# Fitting a nanobody to a flavin reductase

A protein surface that mixes charged, hydroxyl-bearing and aromatic side chains poses an awkward chemical problem: a binder has to cover the nonpolar parts while replacing the water it strips from the polar ones. Here that surface belongs to a flavin reductase family protein from Komagataeibacter rhaeticus, and the binder is a nanobody. All structures are predicted, and every outcome comes from comparing computed interfaces, with nothing measured.

Target sequence: MDKSFREAMSRLASGVCIVATDGVAGRAGATLTSVTSVTDSPGTVLLCLNRNSMSLPAILGNGVLSINILAQTHRPISDCFASPIRHEEKFRNGIWTFSTGRCPALEGSLATLQCSIASSVESGSHTVMFCTVNEIDLHDAPAQPLIYFSRGYVNNQPQT

Starting nanobody: QVQLVESGGGLVQAGGSLRLSCAASGYIDDDSYMGWFRQAPGKEREGVAAMFLSDGYKLYADSVKGRFTISRDKGKNTVYLQMDSLKPEDTATYYCAAIDAFPSSGGDEHWGQGTQVTVSS

Numbering runs sequentially along each chain and follows no antibody scheme. Each step makes substitutions in the baseline, the best design so far.

## The CDR1 and CDR2 tyrosines and the CDR3 proline

Relative to the starting design, Y33V with P103W makes the nanobody a poorer predicted binder. Tyr33 in CDR1 originally hydrogen-bonds to target Asp79 and lies against Ala82 and Ser83, while Pro103 in CDR3 only grazes target His126. The variant cannot be placed reliably, so there are no new contacts to interpret, and neither substitution can be singled out.

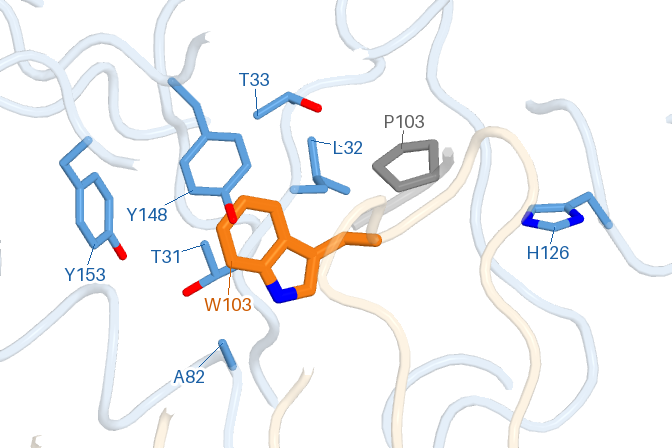
P103W near target Thr31, Thr33, His126 and Tyr148, with the old side chain gray, the new one orange and target residues blue. These views use one predicted model apiece and draw its polar contacts as dashes; only those that persist from model to model count as bonds in the text.

The Y57T variant is predicted to engage the target about as strongly as the baseline. Tyr57 in CDR2 rests on target Pro76 and Asp79, whereas threonine finds no lasting partner. The nanobody shifts, its Tyr33 trading contacts with target Asp79 and Ala82 for Pro84, and its Asp31 gaining a hydrogen bond to target Tyr148. These exchanges may roughly cancel, and the starting design stays.

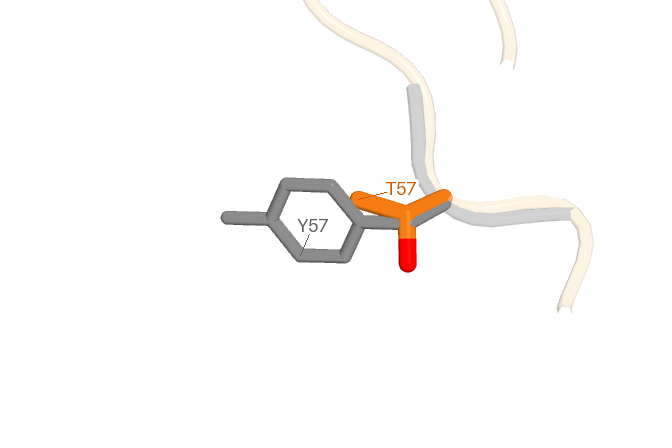
Y57T, with the old binder laid onto the new pose and no target residue near enough to draw.

Following M34Y and P103S, predicted binding is enhanced, and both enter the baseline. Position 34 makes no steady target contact before or after, and Ser103 gives up proline's glancing touch on target His126. Elsewhere, binder Asp108 gains a salt bridge to target Arg6, while binder Asp29 loses one to target Arg151. Removing proline could let CDR3 settle differently, but the direct contacts do not explain the gain.

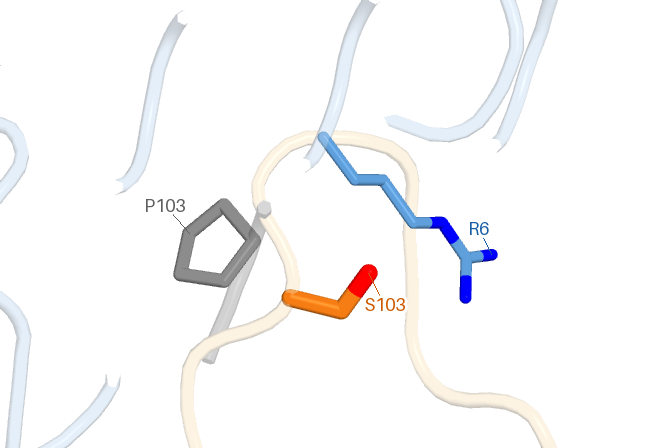
P103S and target Arg6, with the old binder laid onto the new pose.

## CDR3 beside target Ser125 and His126

Next to this baseline, the G106D variant is predicted to bind worse, and it is set aside. Gly106 skims target Arg6, Asn50, Ser125 and His126, and aspartate makes a hydrogen bond to Ser125. In this setting, that bond may not repay the cost of desolvating a carboxylate or restricting a flexible backbone.

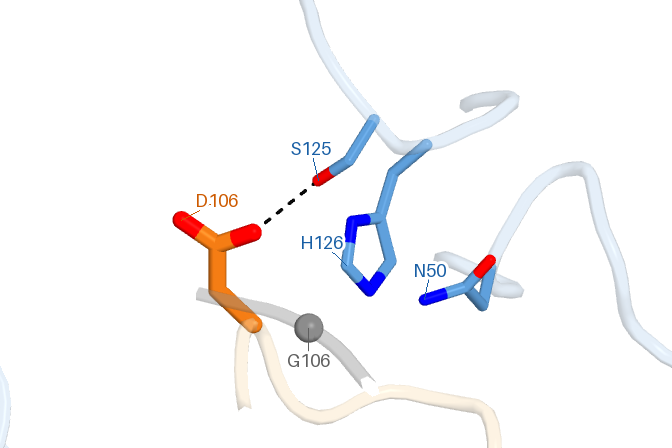
G106D beside target Asn50, Ser125 and His126.

With D30G and S103P, modelled recognition of the target is poorer, so neither is kept. Asp30 in CDR1 leans on target Arg151, which glycine scarcely reaches. The restored proline makes only light contact with target Thr31, Thr33 and His126, where serine had no steady partner. Either lost CDR1 packing or a stiffer CDR3 could be responsible.

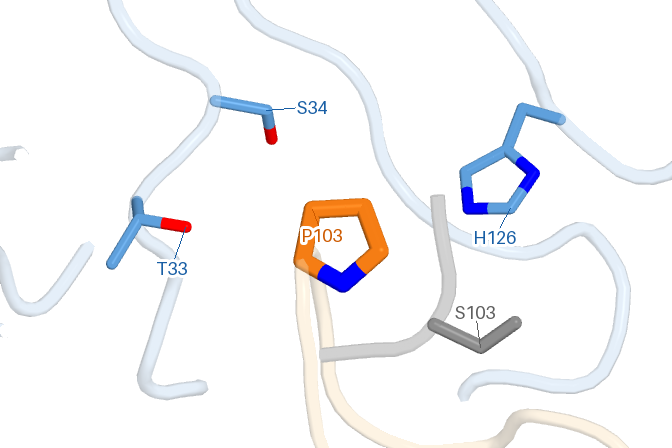
S103P near target Thr33, Ser34 and His126, with the old binder laid onto the new pose.

Together, Y57T, S104R, G106D and G107D make the nanobody a far better predicted binder, and all are carried forward. Ser104 only brushes target His126, but Arg104 lies against target Tyr148, an aromatic partner well suited to its long, flat-ended side chain. Binder Asp106 packs against and hydrogen-bonds to target Ser125, while position 107 exchanges a faint contact with target Asn50 for one with Arg6. Thr57 surrenders most of tyrosine's packing, and binder Asp29 regains its salt bridge to target Arg151.

Alone, on earlier baselines, Y57T is neutral and G106D unfavorable. That makes Arg104 a tempting explanation, but it is never isolated, and the substitutions may depend on one another.

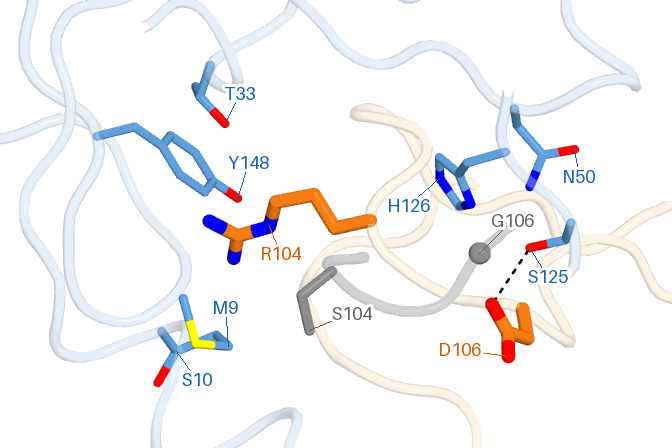
S104R and G106D with surrounding target residues, including Ser125, His126 and Tyr148.

## The flank around target Asp79

The L59W variant is predicted to engage the target far less strongly than the baseline, so leucine stays. Leu59 in CDR2 sits against target Asp79, whereas the indole reaches Cys80, Ser83 and Ile85. CDR3 gains some contacts but loses hydrogen bonds to target Ser125 and His126, suggesting that the extra bulk disturbs the fit elsewhere.

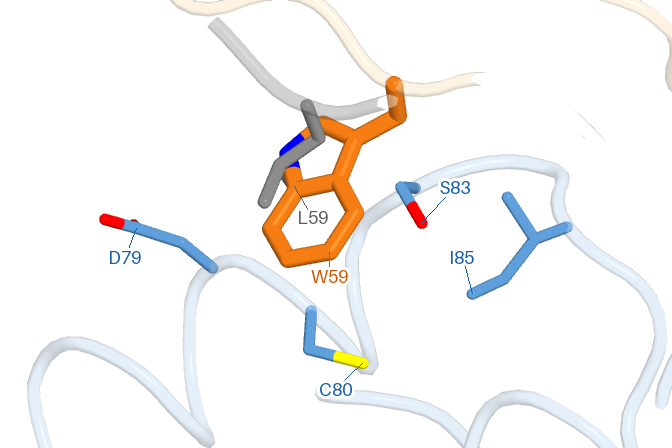
L59W among target Asp79, Cys80, Ser83 and Ile85.

Following T57F, A101K, D106G and D107G, computed binding is essentially unaltered, and the baseline stands. Phe57 packs against target Asp79, and Lys101 forms a salt bridge with it, where both old side chains had little target contact. Gly106 forfeits the hydrogen bond to target Ser125, while the Gly107 backbone finds one to target Asn50. Gains and losses plausibly balance, so the two aspartates appear dispensable in this combination.

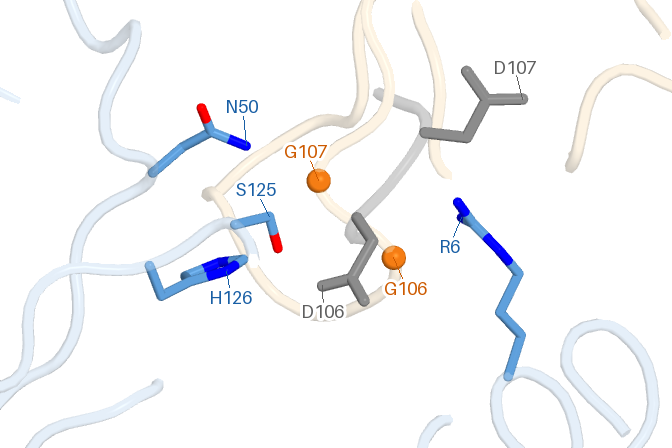
D106G and D107G near target Arg6, Asn50, Ser125 and His126.

## The patch at target Tyr148, Arg151 and Tyr153

Next to the baseline, the S54N variant is expected to bind far worse, and it is dropped. Ser54 in CDR2 sits lightly against target Tyr148, Arg151 and Gly152. Asparagine adds a hydrogen bond to the Arg151 backbone, but binder Asp29 and Asp30 stop packing against that arginine, and binder Tyr33 leaves target Pro84 for Asp79 and Ala82. The larger amide seems to win its bond at its neighbors' expense.

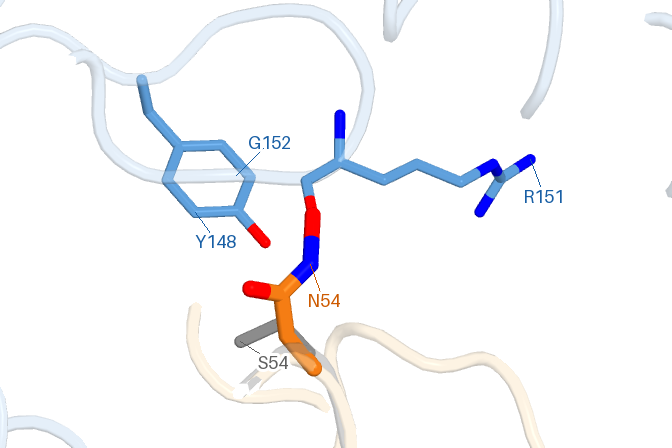
S54N beside target Tyr148, Arg151 and Gly152.

In the variant carrying D29G, S54H, F102N and S103R, predicted recognition is far poorer, and none is retained. Gly29 loses the salt bridge to target Arg151, and Asn102 gives up phenylalanine's broad packing, including that on target Tyr148 and Tyr153. The nanobody moves, with His54 meeting target Tyr153 and Arg103 reaching target Thr33, Asp79 and both tyrosines. These new contacts apparently fail to compensate, though the loss cannot be assigned to any one substitution.

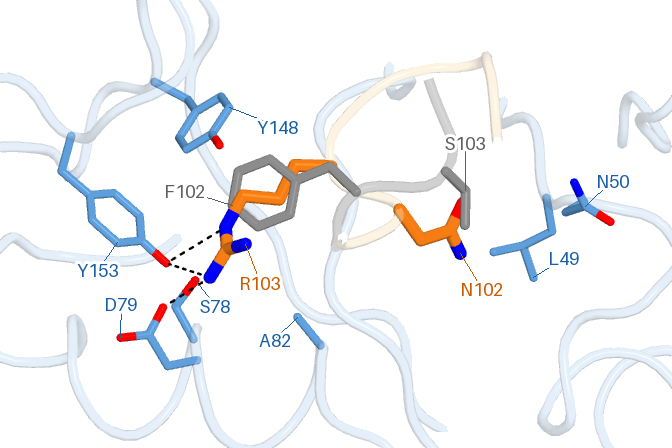
S103R and F102N near target Asn50, Asp79, Tyr148 and Tyr153, with the old binder laid onto the new pose.

On its own, F102S makes the nanobody a far poorer predicted binder, so phenylalanine stays. Phe102 in CDR3 nestles among target Thr31, Thr33, Ala82, Tyr148 and Tyr153, and serine holds on to none of them. Their methyl groups and rings offer a natural seat for a phenyl group, which a small hydroxyl probably leaves unfilled.

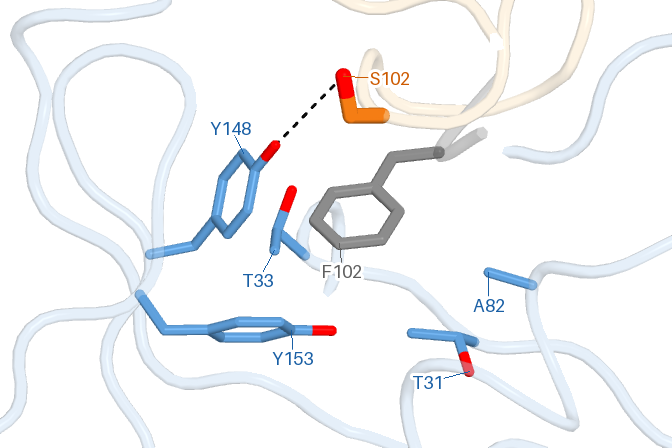
F102S among target Thr31, Thr33, Ala82, Tyr148 and Tyr153.

## The face formed by CDR1 and CDR2

The D55S variant is predicted to engage the target more strongly, and it becomes the baseline. Asp55 forms a salt bridge with target Arg75, whereas serine hydrogen-bonds to target Asp79. Binder Thr57 now also bonds to Asp79, and binder Ser54 to the backbone of target Arg151. A likely reading is that replacing a negative charge near Asp79 with a hydrogen-bond donor is worth more than the salt bridge.

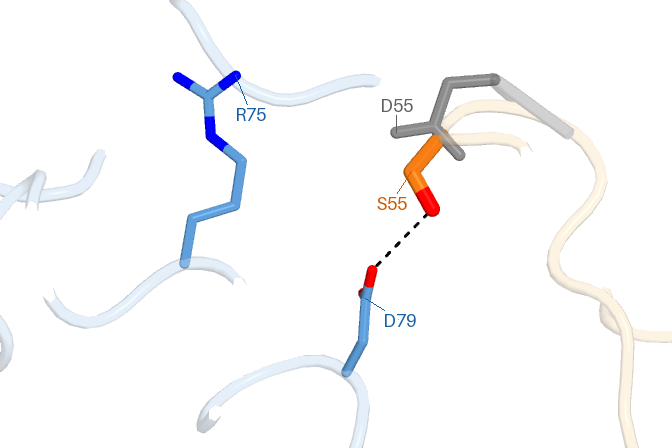
D55S with target Arg75 and Asp79.

Following Y33V and F52H, modelled binding is greatly reduced, and the pair is discarded. Tyr33 rests on target Pro84, which valine hardly reaches. His52 keeps phenylalanine's packing on target Asp79 and Ala82 and adds hydrogen bonds to Ser83 and the Asp79 backbone. Those bonds may not offset the missing tyrosine ring, or burying a more polar residue at 52 may carry its own cost.

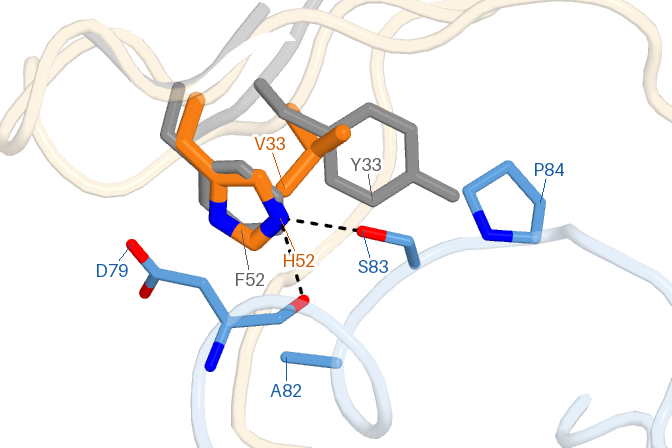
F52H and Y33V beside target Asp79, Ala82, Ser83 and Pro84.

Next to the baseline, the variant with D30E and S54P is predicted to bind far worse, so neither goes forward. Glu30 still lies against target Arg151, although binder Asp29 no longer packs there. Pro54 meets target Tyr148 but loses serine's hydrogen bond to the Arg151 backbone. Proline has no donor and constrains the loop, which makes it the likelier cause, though the two are not separated.

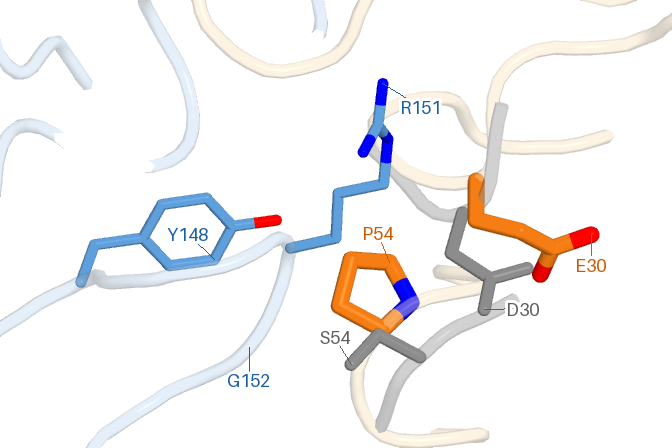
S54P and D30E near target Tyr148, Arg151 and Gly152.

In the Y33D variant, computed recognition is far poorer, and tyrosine is retained. Aspartate loses the ring's contact with target Pro84 and finds no steady replacement. The nanobody shifts, and its Asp29, Asp30 and Asp31 lose contacts with target Arg151 or Tyr148. Both variants containing Val33 also fare worse, consistent with the ring helping to seat CDR1.

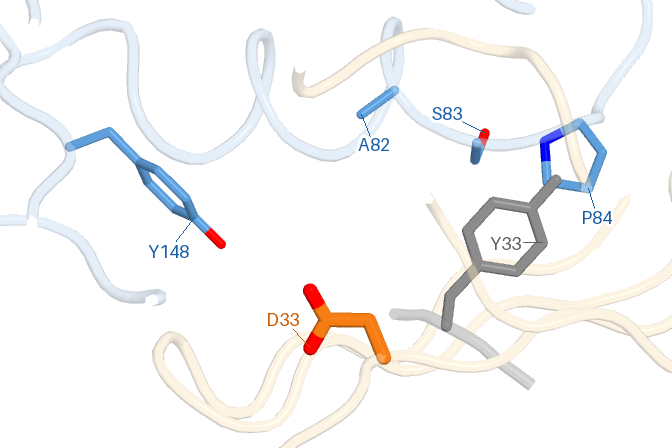
Y33D with target Ala82, Ser83, Pro84 and Tyr148.

## The whole interface

The best design is the baseline established by D55S, which also carries M34Y, Y57T, P103S, S104R, G106D and G107D. It is predicted to bind far better than the starting nanobody, and its interface is modelled with confidence.

Final nanobody: QVQLVESGGGLVQAGGSLRLSCAASGYIDDDSYYGWFRQAPGKEREGVAAMFLSSGTKLYADSVKGRFTISRDKGKNTVYLQMDSLKPEDTATYYCAAIDAFSRSDDDEHWGQGTQVTVSS

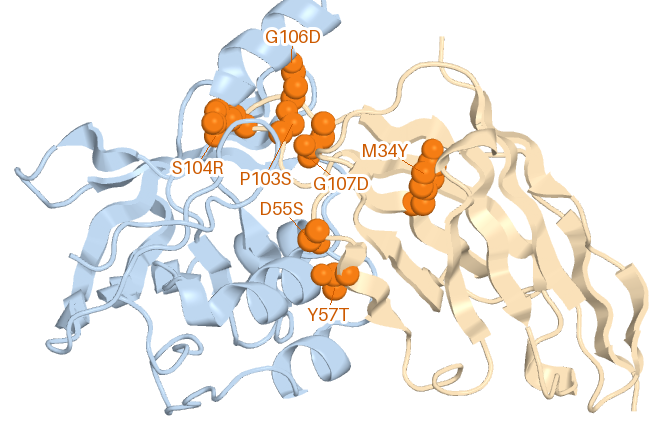
The final complex, with the target pale blue, the binder pale orange and side chains that differ from the start as orange spheres.

The predictions favor a binder with two aromatic anchors: Phe102 against target Thr31, Tyr148 and Tyr153, and Tyr33 against target Pro84, which binder Phe37 and Ala50 also cover. Binder Phe52 adds packing on target Asp79, Ala82 and Ser83. Around these, acidic side chains meet the target's arginines, with binder Asp29, Asp30 and Asp31 at Arg151, Asp108 at Arg6 and Asp62 at Arg92, although none is tested alone.

In CDR2, the models favor small hydroxyl side chains, with Ser54 at the backbone of target Arg151, and Ser55 and Thr57 at target Asp79, though position 57 can also accept a ring. In CDR3, Ser103, Arg104, Asp106 and Asp107 are supported only as parts of combinations. The predictions argue against small or acidic replacements for the aromatic anchors, anything bulkier or more rigid than serine at 54, aspartate at 55 and tryptophan at 59. On this surface, a new hydrogen bond seems to help only when the surrounding fit survives.